Side-chain replacements in a minibinder against a DUF2505 protein

The target is a DUF2505 domain-containing protein from Nevskiales, and the binder is a helical minibinder of 85 residues.

Target sequence: MKHASTSRYPAPAEVVMKMFADPAFHTRKLDALGMAGKYEVLEQGVQGDEFFIRIERKVPISLPGMKKGAGESSVAHEERWNTKSRTGKVQVETRGIPVAISCTASVRDEGEGAVVQYDWLIESSLPLVGGTLEKFVVADMNGRAEQETQAGIDQLSNYR

Starting binder: LLEGLSEDQRIKFIRSALRLYRDHPSEKNARAMVKFFESMGYDFDQVIEILEREIALSTDEAEREELKELKGIAERFKRVAEEMQ

A model of the two together, with the target as the first chain:
Amino acid sequence: MKHASTSRYPAPAEVVMKMFADPAFHTRKLDALGMAGKYEVLEQGVQGDEFFIRIERKVPISLPGMKKGAGESSVAHEERWNTKSRTGKVQVETRGIPVAISCTASVRDEGEGAVVQYDWLIESSLPLVGGTLEKFVVADMNGRAEQETQAGIDQLSNYR
Amino acid sequence: LLEGLSEDQRIKFIRSALRLYRDHPSEKNARAMVKFFESMGYDFDQVIEILEREIALSTDEAEREELKELKGIAERFKRVAEEMQ
Repeated sequence: MKHASTSRYPAPAEVVMKMFADPAFHTRKLDALGMAGKYEVLEQGVQGDEFFIRIERKVPISLPGMKKGAGESSVAHEERWNTKSRTGKVQVETRGIPVAISCTASVRDEGEGAVVQYDWLIESSLPLVGGTLEKFVVADMNGRAEQETQAGIDQLSNYR
Repeated sequence: LLEGLSEDQRIKFIRSALRLYRDHPSEKNARAMVKFFESMGYDFDQVIEILEREIALSTDEAEREELKELKGIAERFKRVAEEMQ
């Protein structure tokens, strides 16, 4: 399933890109979203114009209808940005949930602010239920999008 | 993953998956759906209980009839899961 979304920032694309290419931004954002102590930065770096970060999150398994004591699921998030072209790639890997999540992204100026375009691909190879699982992954992403964008907006002052 | 869903959206997820079986019933599809629910960590007794609560709270007769049908499918899945053990 393809899913497109946009996030808008009250800052120029240059400022937003500087923010995205800072490992401290990614950890501050997670802390602001209540994930303090629930993630680990596995890798980060810069090679030429490319910033790279890989973070593992521990997500409690607690949904209606689920068995108690199922523990935590592991989510590995990889994000890359070319700071010259202002384009990015995201890959999300999960343990136990049979879905592949990838994204291509771009940052561009829009008036005095910036817009980030996300083009997601959510794929499940499960027979019968794959499309249903993909649909609810998109609903999950949409349910978190505003809070994630606001957490980024709250960090902009560090990059102006 | 899926932690961004409200409780209402999570219940809609369960209902959507059960409707998919309703629209494509077969022994092969029942086994596929049971494997899916189990891989996601679902407990069919709790799924049935959720549907019973939704039936009791519904004020729409058509919705209640659908929910009863979906509950019957969840009960079938419980039996299929026991047979697959």

The site includes a target loop from I61 to K68, another from L126 to L128, and a helical surface bearing V129, T132, L133, F136 and D140. All structures and outcomes here are computed predictions, untested by experiment. Each step alters the running best, initially the starting binder, which has no reliable modelled position on the target. Residues belong to the binder unless marked as the target's.

There is reason to expect that the first replacement, A17L, makes binding much stronger. Leucine in the first helix rests against target V129, probably reaching a hydrophobic surface too distant for alanine. This variant becomes the running best.

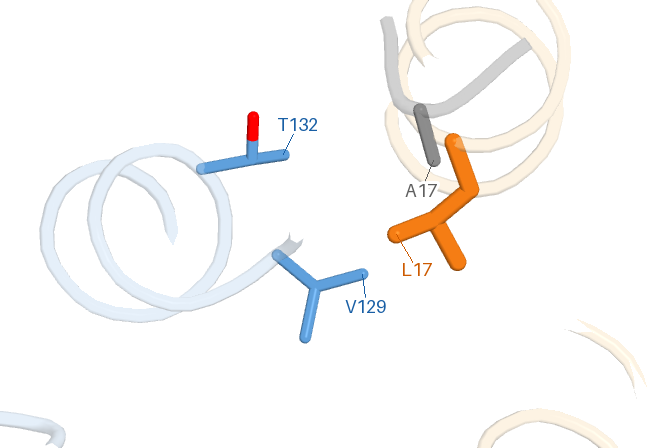
A17L near target V129 and T132, with the old side chain gray, the new one orange and target residues blue. In every panel, a dashed line is a polar contact in that particular model; the text follows the consensus of the predictions, so the two can differ.

In the model, M40Y renders the binder less sticky toward the target. Both side chains touch target I97 from the second helix, and new contacts appear elsewhere, so the contacts do not explain the decline. Flexible methionine may simply fit better, and it stays.

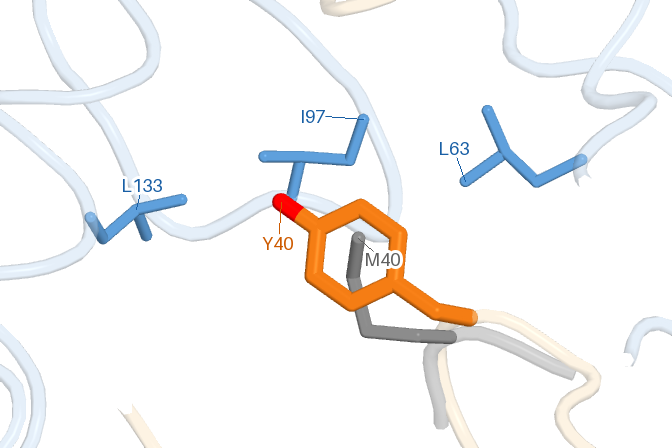
M40Y with target L63, I97 and L133.

Predicted binding by F13I/N29S falls far behind that of the running best, and the variant cannot be placed reliably. F13 lay against target T132, L133 and F136, and N29 against target L128. Shrinking either could loosen the fit, but this step cannot separate them.

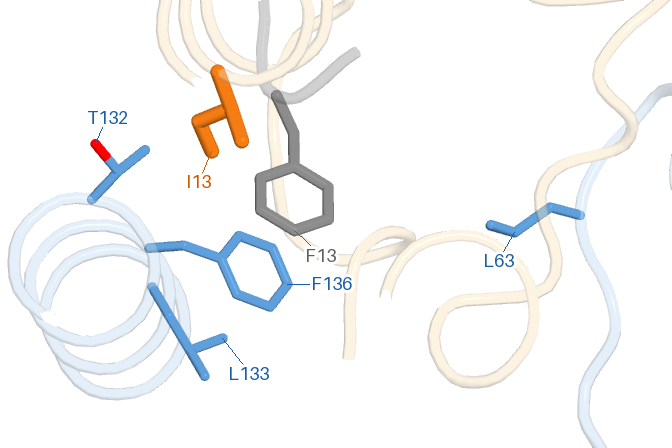
F13I with target L63, T132, L133 and F136.

We can expect L5D/R10L/L17F/D43K to weaken binding greatly. No dependable complex emerges. Possible causes include putting charge where L5 met target F136 and the acidic target D140, removing R10's hydrogen bond to the target S62 backbone, and crowding target V129 with a ring.

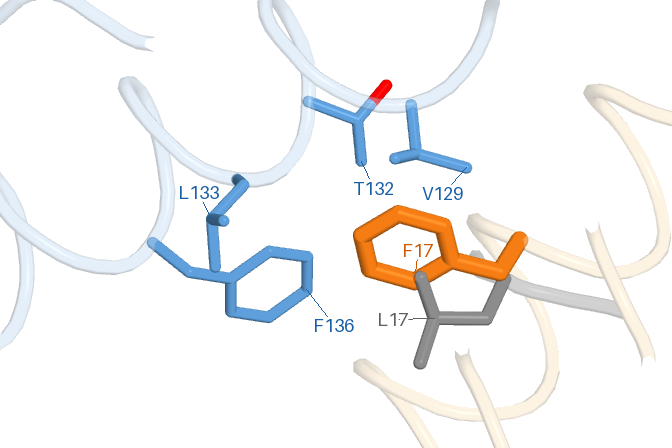
L17F with target V129, T132, L133 and F136.

As modelled, L1V/G4K/L5F/F13V leaves the binder far less sticky, with its position uncertain. All four original residues touched the target. G4 bonded to target D140 through its backbone, so one possibility is that the opening loop relies on glycine's flexibility.

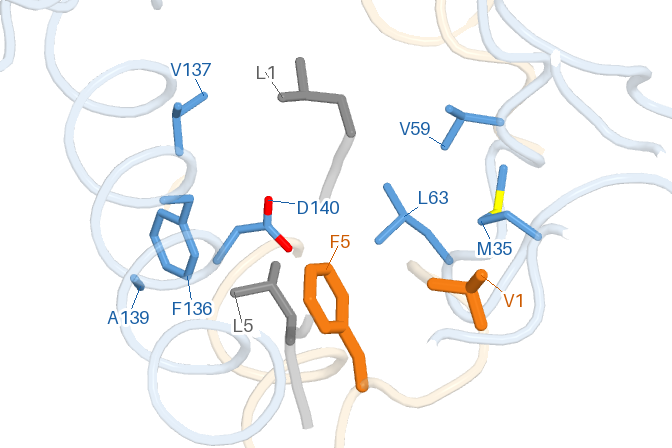
L1V and L5F laid onto the earlier design's pose, near target F136, A139 and D140.

Computed binding by F13L/G41L trails that of the running best. L13 keeps target F136 but loses target T132 and L133. In the loop, L41 preserves the backbone hydrogen bond with target K67 and adds contact with target A70. Either replacement could be responsible, and neither is kept.

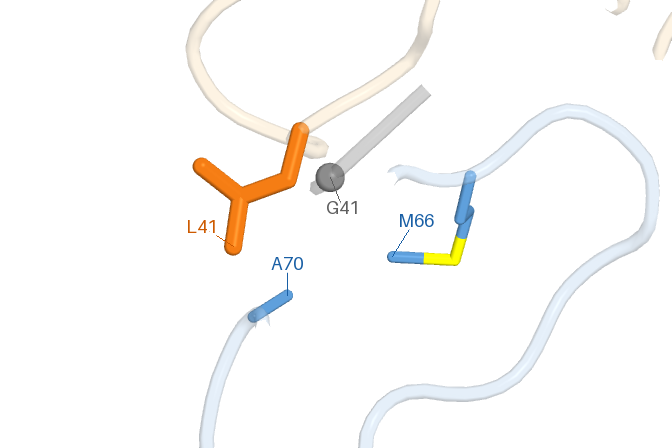
G41L with target M66 and A70.

There is reason to expect that A32F strengthens binding. Alanine in the second helix made no consistent contact, whereas phenylalanine lies against target L126, P127, L128 and V129. The ring likely buries this nonpolar patch, and A32F is carried forward.

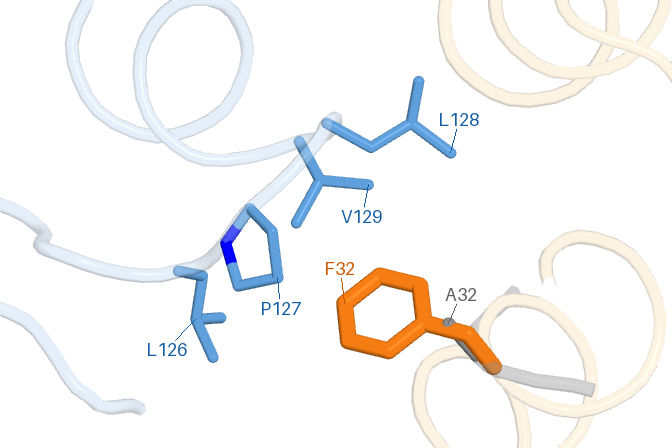
A32F with target L126, P127, L128 and V129.

R10Y/H24Y/D43G/I50L renders the binder much less sticky in the prediction. Positions 10, 24 and 50 retain their packing partners, but Y10 lacks the hydrogen bond to target S62, and G43 loses the backbone pairing with target G65. E3 also loses its salt bridge to target R57. These polar losses may add up.

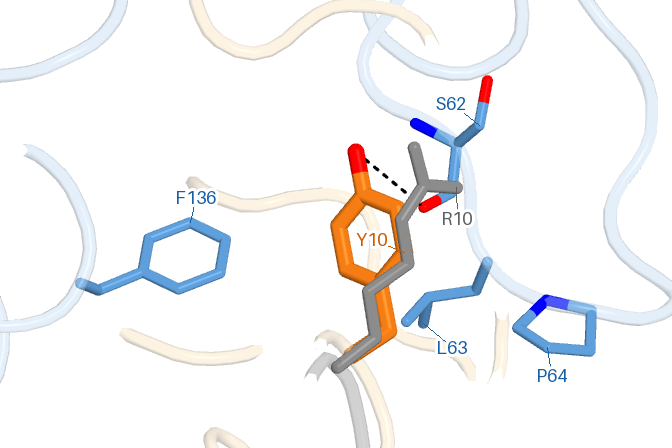
R10Y with target S62, L63 and P64.

Predicted binding by L20D surpasses that of the running best. Aspartate in the first helix still touches target L128 and V129 and adds a hydrogen bond to target T132, which L17 now also contacts. The threonine hydroxyl plausibly gives the carboxylate a partner at the edge of a hydrophobic patch. L20D is kept.

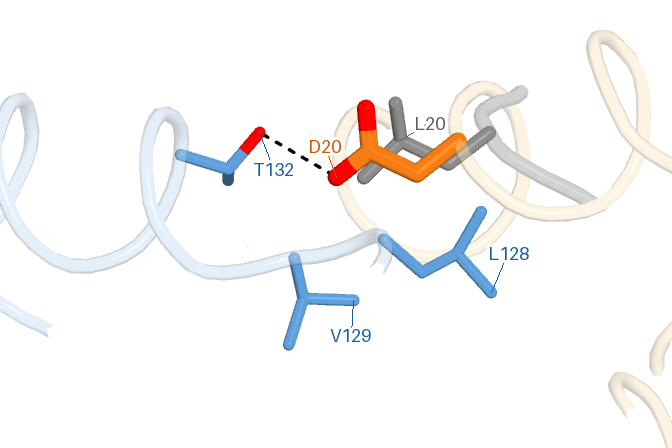
L20D with target L128, V129 and T132.

We can expect L2Y to leave binding about the same. This loop side chain moves from target F136 and V137 to target I61, L63 and I97, while its backbone still bonds to target D140. The trade appears even, and L2 stays.

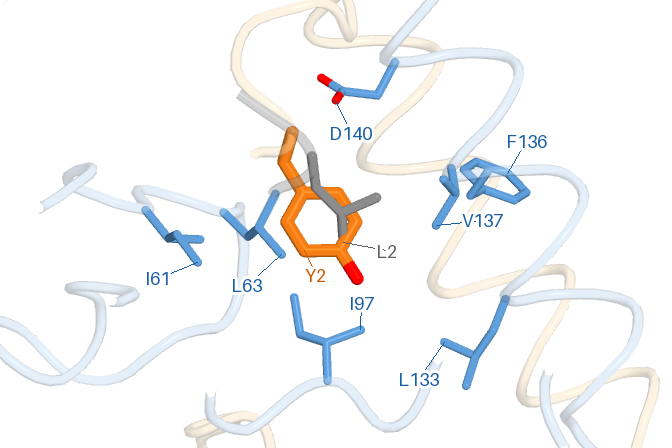
L2Y with target I61, L63, I97, F136 and D140.

In the model, K12E/I50V makes the binder stickier. Position 12 still meets target F136, and position 50 in the third helix still meets target P64. S16 gains target F136 and V47 gains target G65, while Y42 loses target L63. The helices may settle more comfortably, though neither replacement can be credited alone. Both are carried forward.

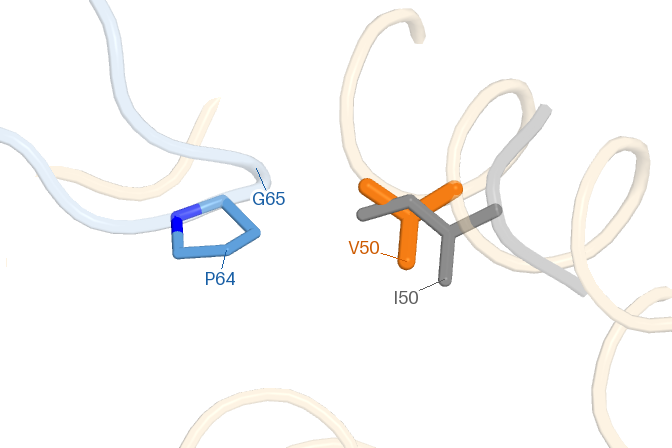
I50V with target P64 and G65.

Computed binding by S16F/N29I/M40F/G41F lags far behind the running best, with no trustworthy placement. The original residues already met target F136, L128, I97 and K67, respectively, so three new aromatic rings may overfill the interface.

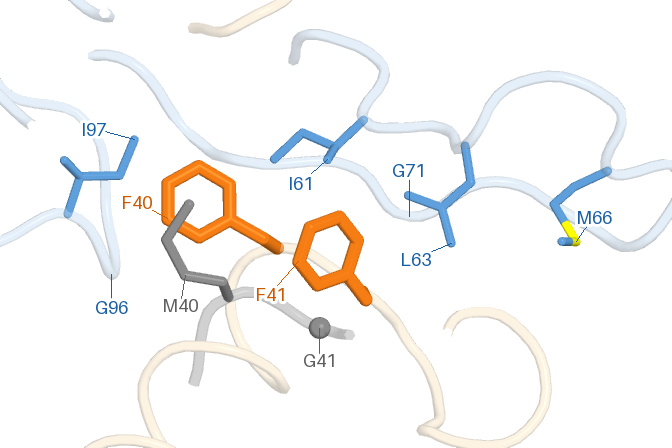
G41F and M40F with target L63, M66 and I97.

D43E is expected to make binding neither stronger nor weaker. Both loop residues touch target K67 and pair with target G65 backbone to backbone, a bond that a slightly longer acid need not disturb. D43 is retained.

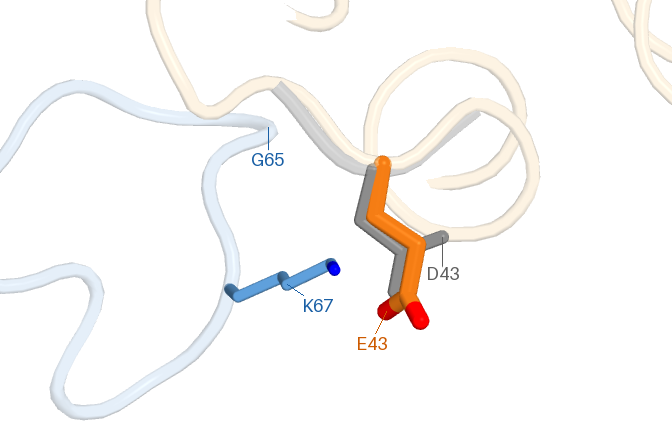
D43E with target G65 and K67.

As modelled, L2F/F13A/D20S/V50A renders the binder far less sticky. A13 keeps only target F136, and A50 no longer reaches target P64. S20 bonds to the target L128 backbone instead of target T132, while F2 packs more widely but loses its backbone bond to target D140. Thinner packing and altered hydrogen bonds could both contribute.

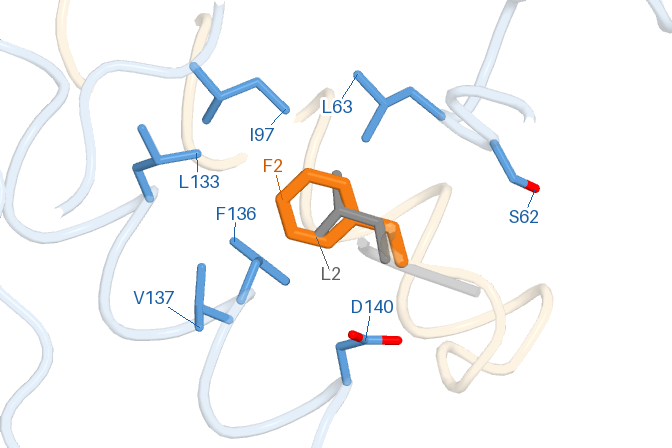
L2F with target L63, F136, V137 and D140.

Predicted binding by L2H/E3R/E7M/I14L exceeds that of the running best. H2 shifts from target F136 to target I61 and L63, keeping its backbone bond to target D140. M7 settles against target P64, which glutamate only grazed, and I11 joins it, while position 14 stays marginal. R3 gives up a salt bridge to target R57. Better nonpolar coverage of the target loop may outweigh that loss, and all four replacements are kept together.

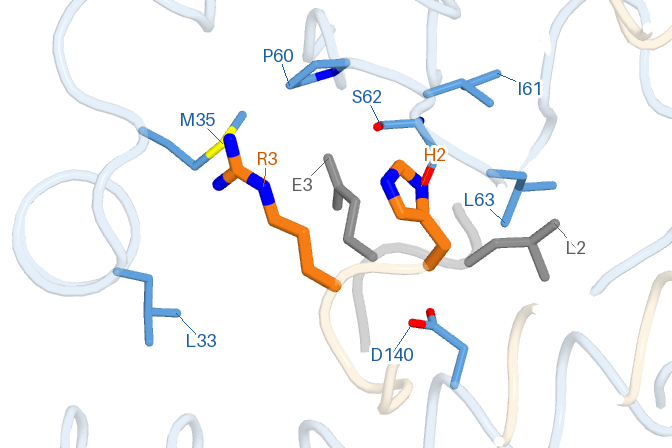
L2H and E3R with target P60, I61, L63 and D140.

There is reason to expect that F13V alone leaves binding about the same. Valine keeps target F136 but loses target L63, T132 and L133, while E12 and S16 regain target F136, perhaps compensating. F13 stays, but the ring seems dispensable here, a caution against blaming it for the earlier combined steps.

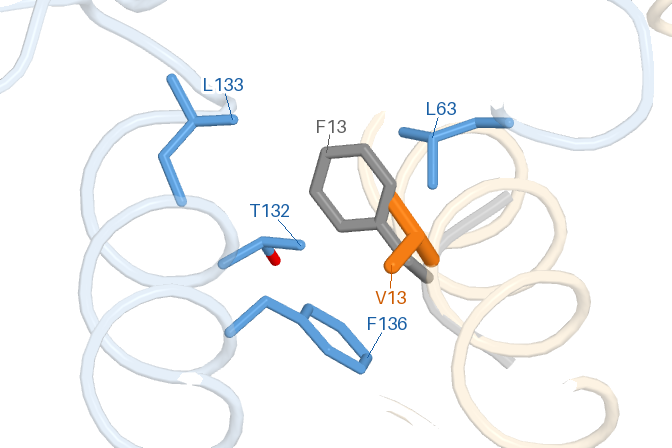
F13V with target L63, T132, L133 and F136.

L17Y/Y42F makes the binder less sticky in the prediction. Y17 still touches target V129 and T132, and F42 adds target L63 to its contacts with target G65 and M66. However, G4 loses its bond to target D140 and M7 leaves target P64. A bulkier residue at 17 may shift the binder, although the missing hydroxyl at 42 could also matter.

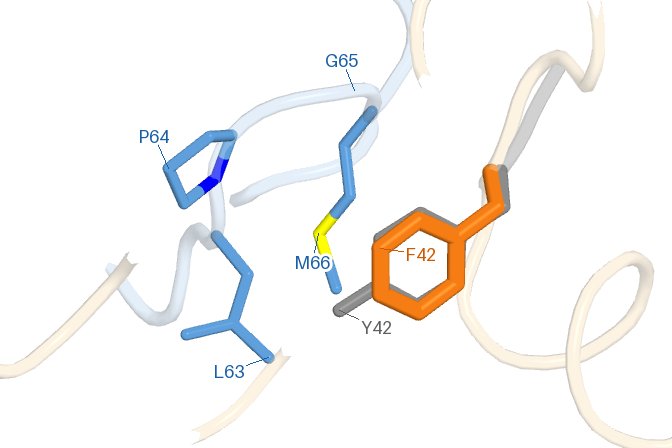
Y42F with target L63, P64, G65 and M66.

Computed binding by R3D/R10M/N29Y/Y42A falls far short of the running best, and no reliable complex results. Alanine removes the ring that lay on target G65 and M66, and D3 may repel target D140. R10's contacts with target L63 and P64, and N29's with target L128, could suffer too.

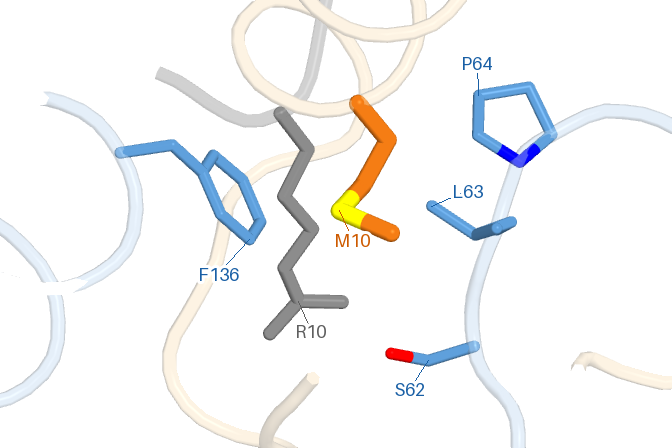
R10M with target S62, L63 and P64.

The best design overall carries L2H/E3R/E7M/K12E/I14L/A17L/L20D/A32F/I50V. Its interface is modelled with confidence, and its predicted binding is far better than that of the start.

Final binder: LHRGLSMDQRIEFLRSLLRDYRDHPSEKNARFMVKFFESMGYDFDQVIEVLEREIALSTDEAEREELKELKGIAERFKRVAEEMQ

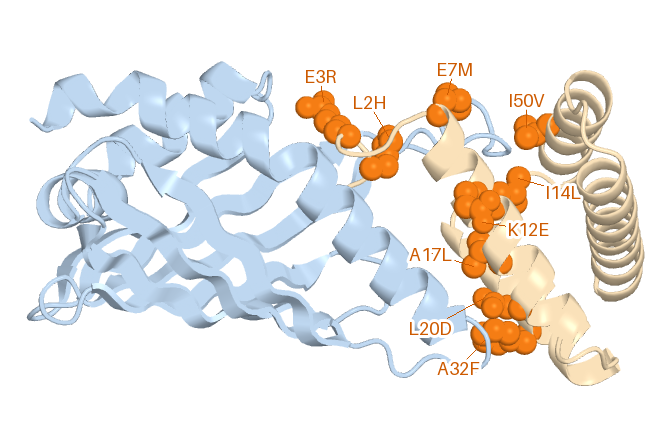
The whole final complex, with the target pale blue, the binder pale orange and side chains that differ from the start as orange spheres.

The predictions favor hydrophobic coverage around target L126 to L133, with leucine at binder position 17 and phenylalanine at 32, alongside M33 and F36. At the edge of that patch they favor aspartate at 20, hydrogen bonded to target T132. The choices at 17, 20 and 32 have the clearest support, since each was tested alone. Nonpolar residues at 5 and 13 cover target F136, with valine serving about as well as phenylalanine at 13.

Around target L63 and P64, the favored design uses H2, M7, R10, I11 and V50, though their separate contributions remain uncertain. Backbone hydrogen bonds join positions 2 and 4 to target D140, and positions 41 and 43 to target K67 and G65. Either acid suits 43. The predictions disfavor tyrosine at 40 and, on the weaker evidence of combined steps, aromatic rings at 17, bulky residues at 41, replacing R10 or N29, and trimming several packing side chains at once.